Biochemist: The target is an Actinomycetes protein containing the DNA-binding domain of a methylated-DNA-[protein]-cysteine S-methyltransferase: MDSVTDRVVEVVDSIPEGRVMTYGAVARVAGTGARAVGRVLHDGGHDIPWWRVVDAGGRPYGAATEYVRKRFLEESTPLDVDRRGTVVNLATASWSPDERHA

The starting binder is a 122-residue nanobody: QVQLVESGGGLVQPGGSLRLSCAASGRTSDDDEDYEMAWFRQAPGQGLEAVATIILFFGLTYYADSVKGRFTISRDNSKNTLYLQMNSLRAEDTAVYYCAAYNIFEDGKTYWGQGTLVTVSS

In silico complex, binder last:
Amino acid sequence: MDSVTDRVVEVVDSIPEGRVMTYGAVARVAGTGARAVGRVLHDGGHDIPWWRVVDAGGRPYGAATEYVRKRFLEESTPLDVDRRGTVVNLATASWSPDERHA
Amino acid sequence: QVQLVESGGGLVQPGGSLRLSCAASGRTSDDDEDYEMAWFRQAPGQGLEAVATIILFFGLTYYADSVKGRFTISRDNSKNTLYLQMNSLRAEDTAVYYCAAYNIFEDGKTYWGQGTLVTVSS
């Protein structure tokens, strides 16, 4: 029996380098709400690629902004630098677990 | 729906200060903490520039490099009001300032205020 936390962790851990999911997209896959996803990431304590979860505008989880920027550069994550500061280009970088089987 | 109304703009000399307010109202089904709120500005003939952002759920703030150290974003939870304290104003700060809000957890609409004009001129 999987907890909501376990399901969220599993989904987030599956996001490939250079790709992201929104809180809402993670929530849909994990069978929970987007706020619950945000809480799991905020509460911490998991060794998962939490920086690959972004808000609906492509803005990363922000407590570690400089760290996140370095991770995005290392992972070649598509960024949009002229919109609201550094945001992820969701049209290009959005990922779904359905792509994992291709 | 969320409604945003800005106020506090006006004419000020370089080096002066202003405080902008953004009153938020309207029916929401969401916790106020779920919203990112921000100030944007648009100078004549220029694109929209993000100035300052606050994300209550995570307790985080961000500032554009051009305003860092001079502007402070804050929120009064009891009044559901967002503020932008602008100090050491410069001519290049002249713009229409807009308040914006959106729910960080949902794919959805960004709500915009109507804007308030700030003119910094000697």

With residues numbered sequentially along each chain, where do the two meet?

Structural biologist: All the structures and outcomes we discuss are computed, and none is measured. The site is rich in arginine. Target helices present Tyr23, Arg35 and His42, while loops present Asp55, Arg59 and Arg84. The binder's CDR1 brings acidic side chains to Arg35 and Arg59, and the binder's Phe57, Phe58 and Phe105 rest on the helices.

Biochemist: What does the first round, Asp107Gly in the binder's CDR3, do?

Structural biologist: It comes out ahead in the prediction and becomes the current lead. Asp107 only grazes target Thr22 and Ala56, and glycine still brushes Ala56, while binder Tyr102 loses a hydrogen bond to target Asp55. These contacts don't explain the gain, though glycine may let the loop bend more comfortably.

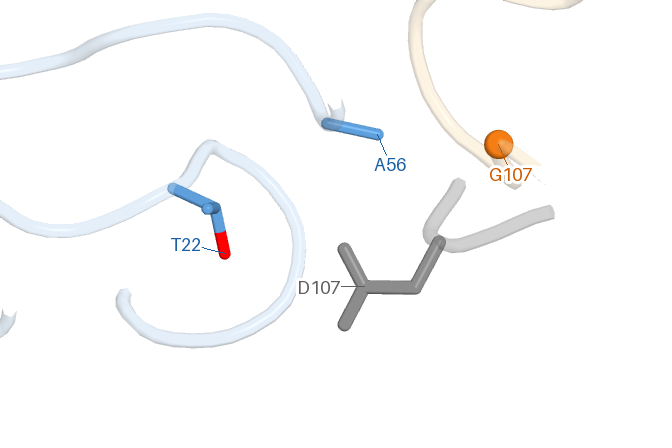
Asp107Gly near target Thr22 and Ala56, with the old side chain gray, the new residue orange and target residues blue. These views use one predicted model apiece and draw its polar contacts as dashes; the text goes by what most predictions agree on, which may be fewer bonds.

Biochemist: What about adding Asp32Glu/Glu33Asp/Tyr102Phe?

Structural biologist: That gives a better predicted binder, and all three carry forward. Binder position 32 has no lasting contact either way, and the shorter Asp33 loses the salt bridge to target Arg35. Without its hydroxyl, residue 102 trades a hydrogen bond to the backbone of target Gly57 for packing against Ala56, Gly57 and Arg84. Binder Glu36 and Trp112 also settle against target Arg59 and Arg83, respectively. No single substitution can take the credit.

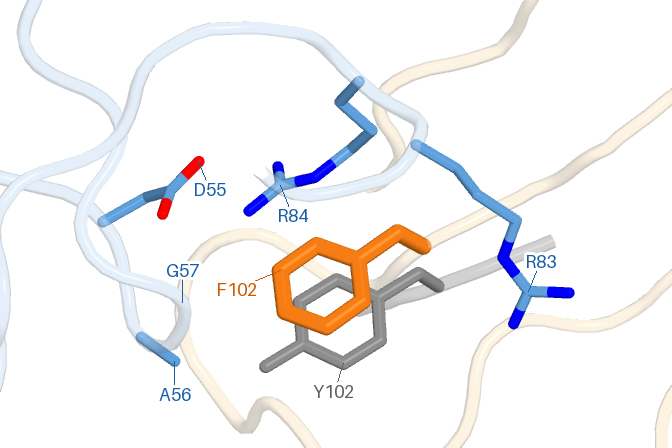
Tyr102Phe beside target Ala56, Gly57 and Arg84.

Biochemist: How does Asp34Trp/Leu60Val fare?

Structural biologist: It is far inferior by the score, so the lead stands. In the lead, Asp34 pairs with target Arg35 and Leu60 leans on target Tyr61. The variant cannot be placed reliably. Exchanging a charge partner for a bulky ring is a plausible cause, but valine may contribute.

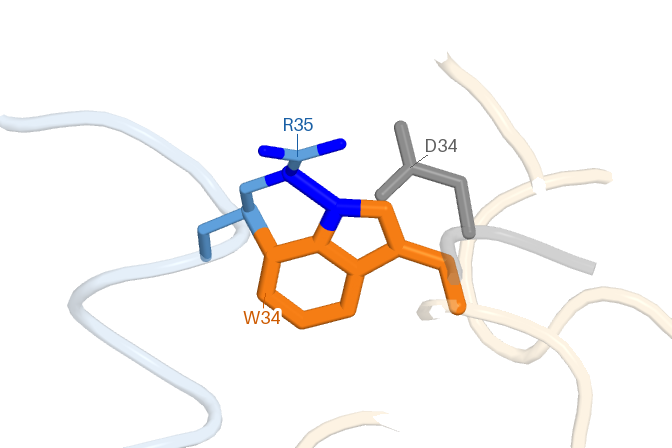
Asp34Trp beside target Arg35.

Biochemist: And Tyr62Val alone, in CDR2?

Structural biologist: It is predicted to weaken binding greatly and is dropped. Both side chains touch target Ala64, so the contacts offer little explanation. Perhaps a short, branched residue lacks the reach this position needs.

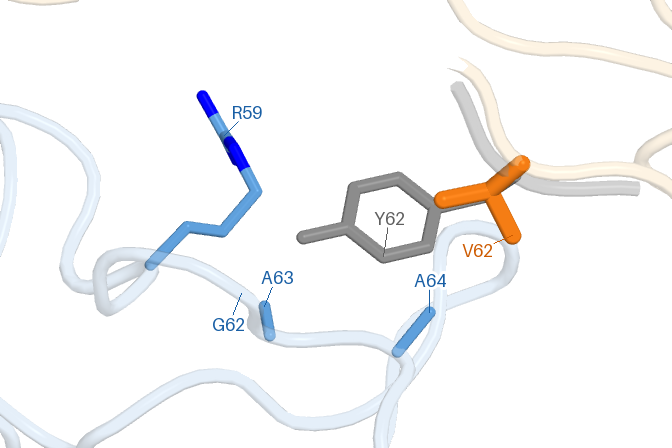
Tyr62Val near target Arg59, Gly62, Ala63 and Ala64.

Biochemist: What happens with Asp31Asn/Asp34Ala/Tyr62Glu?

Structural biologist: It comes out behind the current lead in the prediction. Binder Asp31 and Asp34 both give up salt bridges to target Arg35, and the nanobody docks differently. Its Asn31 has no stable partner, its Ala34 meets target His42, and its Glu62 lies against target Thr65 and Glu66, hydrogen bonding to the backbone of Glu66 and Tyr67. The lost charge pairs may have helped set the orientation.

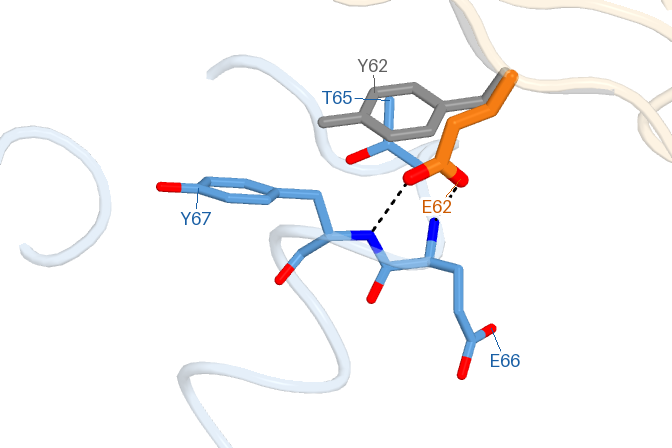
Tyr62Glu near target Thr65, Glu66 and Tyr67, with the old binder laid onto the new pose.

Biochemist: Suppose the combination is Asp31Asn/Ile55Asn/Tyr62Glu.

Structural biologist: That one is superior by the score and takes over as lead. Glu62 keeps tyrosine's contact with target Ala64 and adds a salt bridge to target Arg59. Asn31 loses its predecessor's salt bridge and only skims target Arg35, binder Phe40 leaves target Arg84, and binder position 55 makes no regular contact before or after. The new charge pair may outweigh those losses, although nothing isolates it. Unlike the previous variant, this one retains Asp34.

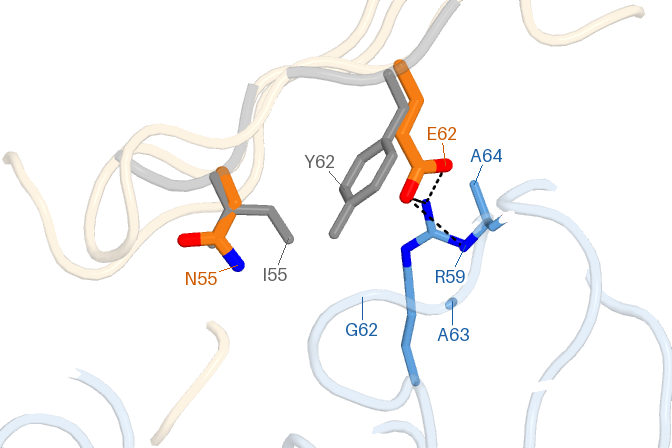
Tyr62Glu and Ile55Asn, with target Arg59 and Ala64.

Biochemist: Where does Glu36Gln/Phe58Leu land?

Structural biologist: Far behind the new lead in the prediction, with no dependable pose. The lead's Glu36 bridges to target Arg59 and Arg84, despite the like charge of target Asp55 nearby. Its Phe58 nestles among target Tyr23, Gly38, His42 and Tyr61. Glutamine removes the charge and leucine the flat ring, and either loss could matter.

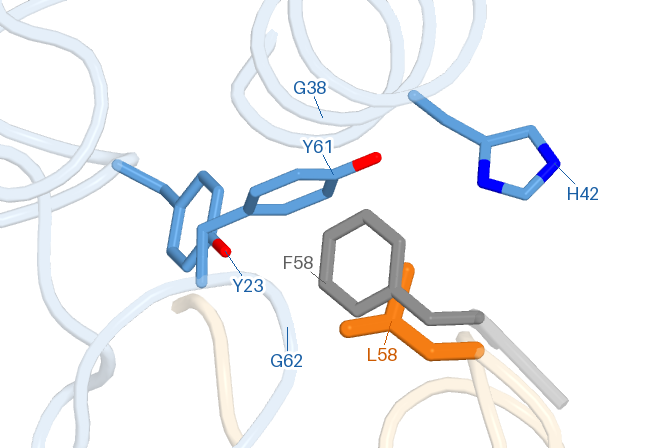
Phe58Leu among target Tyr23, Gly38, His42 and Tyr61.

Biochemist: What about Glu62Tyr/Phe102Thr?

Structural biologist: It is a much poorer predicted binder, and its placement is uncertain. Tyrosine cannot reproduce Glu62's salt bridge to target Arg59, and threonine offers much less surface than Phe102 spreads over target Ala56, Gly57 and Arg84. Neither substitution is kept.

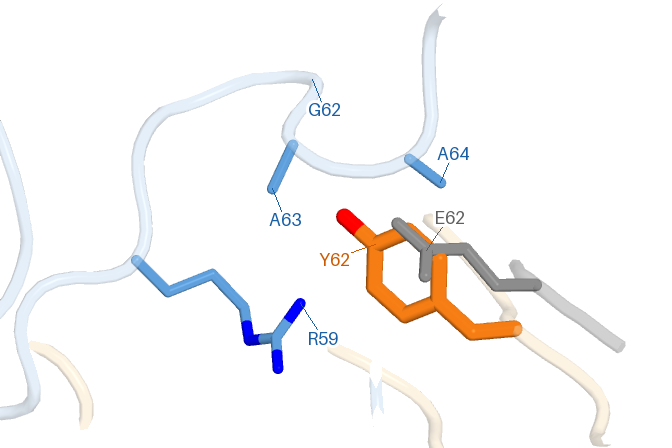
Glu62Tyr near target Arg59 and Ala64.

Biochemist: How does Leu60Asn/Asn103Leu compare?

Structural biologist: By the score it is far inferior to the lead. Asn60 only brushes target Tyr61, where leucine sits snugly, and Leu103 loses asparagine's faint contact with target Ala56. The pose shifts: binder Phe40 moves from target Arg83 to Arg84, and binder Phe102 lifts off target Ala56 and Gly57. The cost may therefore extend beyond the substituted positions.

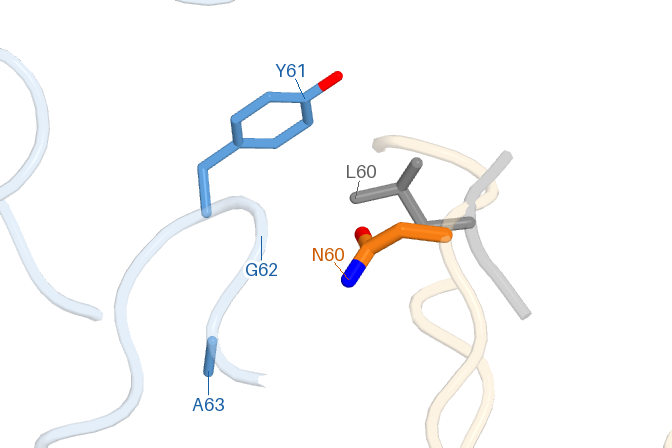
Leu60Asn beside target Tyr61, Gly62 and Ala63.

Biochemist: What does Asp34Ala do by itself?

Structural biologist: It is predicted to weaken binding sharply, so Asp34 stays. Aspartate lies against target Arg35 and forms a salt bridge with it, whereas alanine hardly reaches it. Binder Asp33 picks up a bridge to that arginine without rescuing the design, which suggests that the exact position of the charge matters.

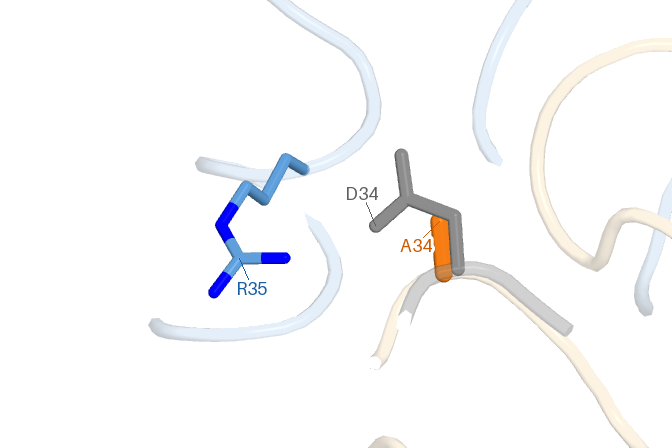
Asp34Ala beside target Arg35.

Biochemist: And the round with Asn31Tyr/Phe58Leu/Phe105Met?

Structural biologist: It comes out far behind in the prediction and has no reliable pose. The lead's Asn31 scarcely meets target Arg35, but its Phe105 covers target Tyr23, Ala34 and Arg35, and its Phe58 also contacts Tyr23. Losing both rings may undo the fit against the helices, though the three effects can't be separated.

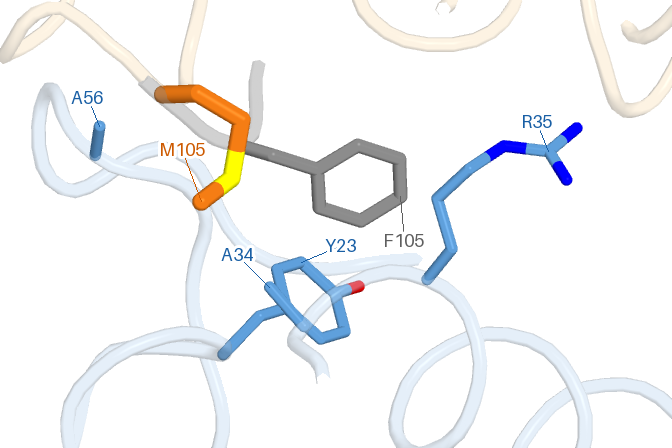
Phe105Met near target Tyr23, Ala34 and Arg35, with the variant laid onto the earlier pose.

Biochemist: What comes of Glu36Asp/Phe102Ile/Asn103Val?

Structural biologist: A far poorer predicted binder, whose position is unresolved. Asp36 keeps the charge but may be too short to span target Arg59 and Arg84 as glutamate does. In CDR3, branched side chains replace both the ring over target Gly57 and the asparagine grazing target Ala56, possibly disturbing the loop.

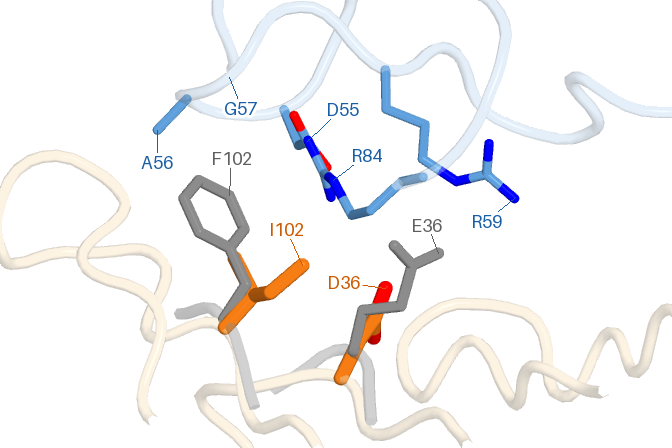
Glu36Asp and Phe102Ile near target Gly57, Arg59 and Arg84, with the variant laid onto the earlier pose.

Biochemist: How about Phe57Tyr/Leu60Phe/Phe102Val?

Structural biologist: The prediction puts it far behind the lead, without a trustworthy pose. Binder Phe57 ordinarily lies along target Arg35, Gly38 and Arg39, and binder Leu60 against target Tyr61. Enlarging them might crowd the interface, while valine removes the ring at 102. Which matters most is unclear.

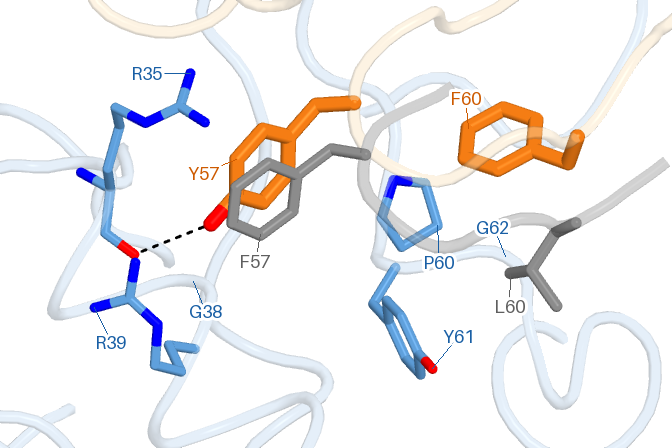
Phe57Tyr and Leu60Phe near target Arg35, Gly38, Arg39 and Tyr61.

Biochemist: And Glu62Tyr/Phe102Ile?

Structural biologist: That pair is predicted to weaken binding severely, and no convincing complex emerges. It removes an acid that pairs with target Arg59 and a ring that meets target Arg84. Alongside Tyr62, hydrophobic isoleucine falls well short just as polar threonine does, hinting that greasiness at 102 is not enough.

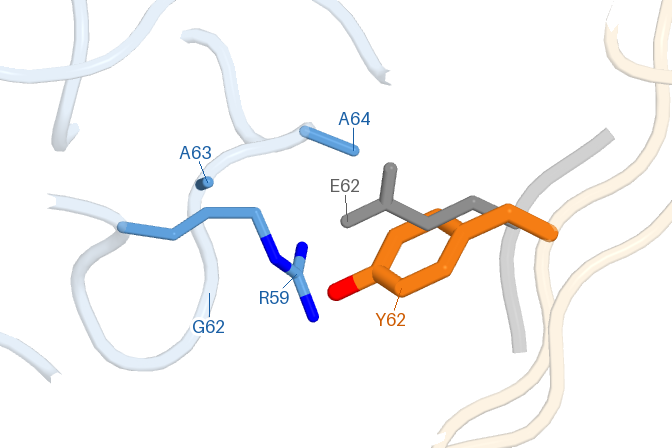
Glu62Tyr with target Arg59, Gly62, Ala63 and Ala64.

Biochemist: Asn31Asp/Glu62Tyr/Gly107Asp restores three starting residues. What follows?

Structural biologist: The design is far inferior by the score. Asp31 regains its salt bridge to target Arg35, while Tyr62 keeps target Ala64 but loses the bridge to Arg59. Asp107, like glycine, only brushes target Ala56. Binder Ile104 gains contact with target Tyr23, but binder Glu36 loses its packing against Arg59, and binder Phe102 leaves target Ala56 and Gly57. Gains on the helices apparently don't offset a looser fit on the loops.

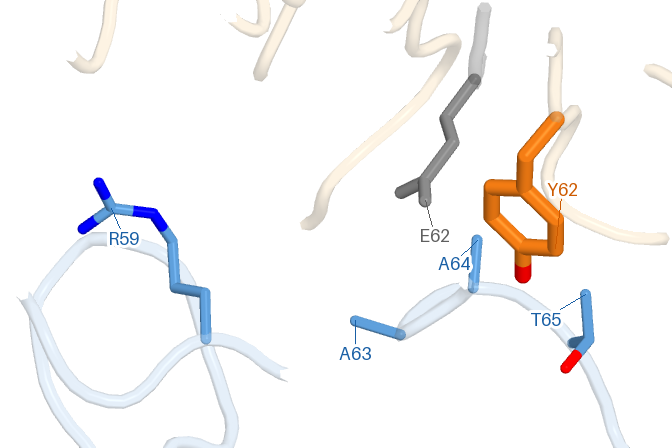
Glu62Tyr near target Arg59, Ala64 and Thr65.

Biochemist: What does Phe102Asp do alone?

Structural biologist: It makes a poorer predicted binder, so the lead is unchanged. Aspartate forms salt bridges with target Arg59 and Arg84 but gives up the ring's packing against Ala56, Gly57 and Arg84. Binder Ile104 also exchanges target Asp55 for Tyr23. Even among arginines, a broad ring seems to serve this position better than a complementary charge.

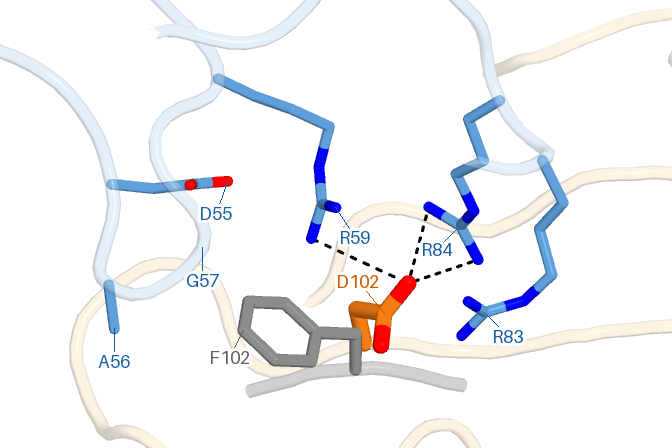
Phe102Asp among target Ala56, Gly57, Arg59 and Arg84.

Biochemist: How does Asn31Arg/Phe105Glu/Gly107Val turn out?

Structural biologist: It comes out far behind the current lead in the prediction, with no settled pose, and is dropped. Arg31 brings a like charge to where asparagine skims target Arg35, Glu105 removes the ring over target Tyr23, Ala34 and Arg35, and Val107 adds bulk beside target Ala56. Any of these could be responsible.

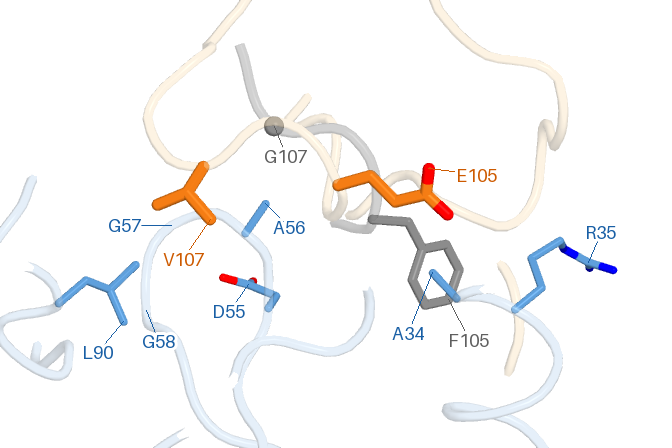
Phe105Glu and Gly107Val near target Ala34, Arg35 and Ala56, with the variant laid onto the earlier pose.

Biochemist: What about Leu60Ser/Phe102Tyr?

Structural biologist: It is predicted to strengthen binding, and both substitutions are kept. Ser60 retains just a trace of leucine's contact with target Tyr61. Tyr102 still rests against target Arg84, and a hydrogen bond to the backbone of target Gly57 replaces the packing against Ala56 and Gly57. That bond may help, but the reverse substitution also belongs to an earlier improvement, so neither ring is established as preferable.

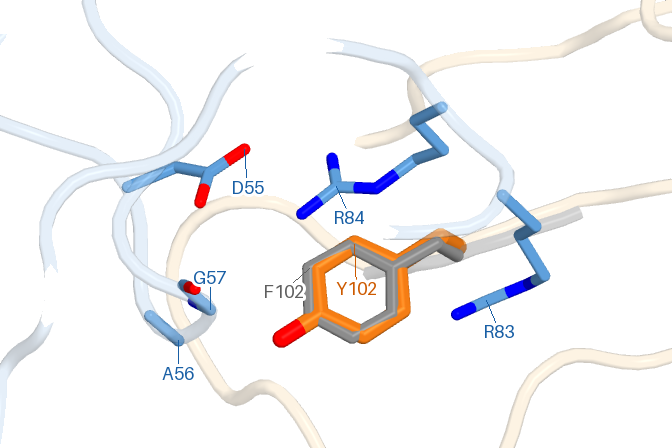
Phe102Tyr beside target Ala56, Gly57 and Arg84.

Biochemist: Which design is best overall?

Structural biologist: It is that design, a far better predicted binder than the start, with a confidently modelled interface. Its net substitutions are Asp31Asn/Asp32Glu/Glu33Asp/Ile55Asn/Leu60Ser/Tyr62Glu/Asp107Gly, giving: QVQLVESGGGLVQPGGSLRLSCAASGRTSDNEDDYEMAWFRQAPGQGLEAVATINLFFGSTEYADSVKGRFTISRDNSKNTLYLQMNSLRAEDTAVYYCAAYNIFEGGKTYWGQGTLVTVSS

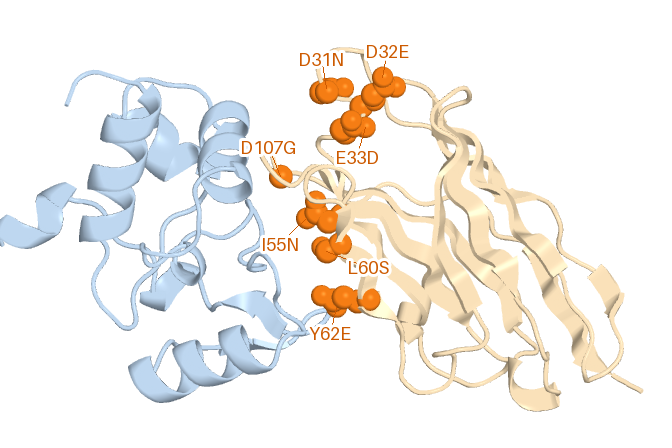
The whole final complex, with the target pale blue, the binder pale orange and side chains that differ from the start as orange spheres.

Biochemist: What does this target want from a binder?

Structural biologist: The predictions favor well-placed acids: binder Asp34 against target Arg35, Glu36 between target Arg59 and Arg84, and Glu62 beside Arg59. They also favor rings, with binder Phe57, Phe58 and Phe105 on the helices and phenylalanine or tyrosine at 102, along with glycine at 107. Single substitutions support the choices at 34, 102 and 107 and argue against valine at 62, while the rest depends on combined changes and contacts. The predictions disfavor removing those acids or replacing those rings with nonaromatic side chains, even where doing so creates new salt bridges.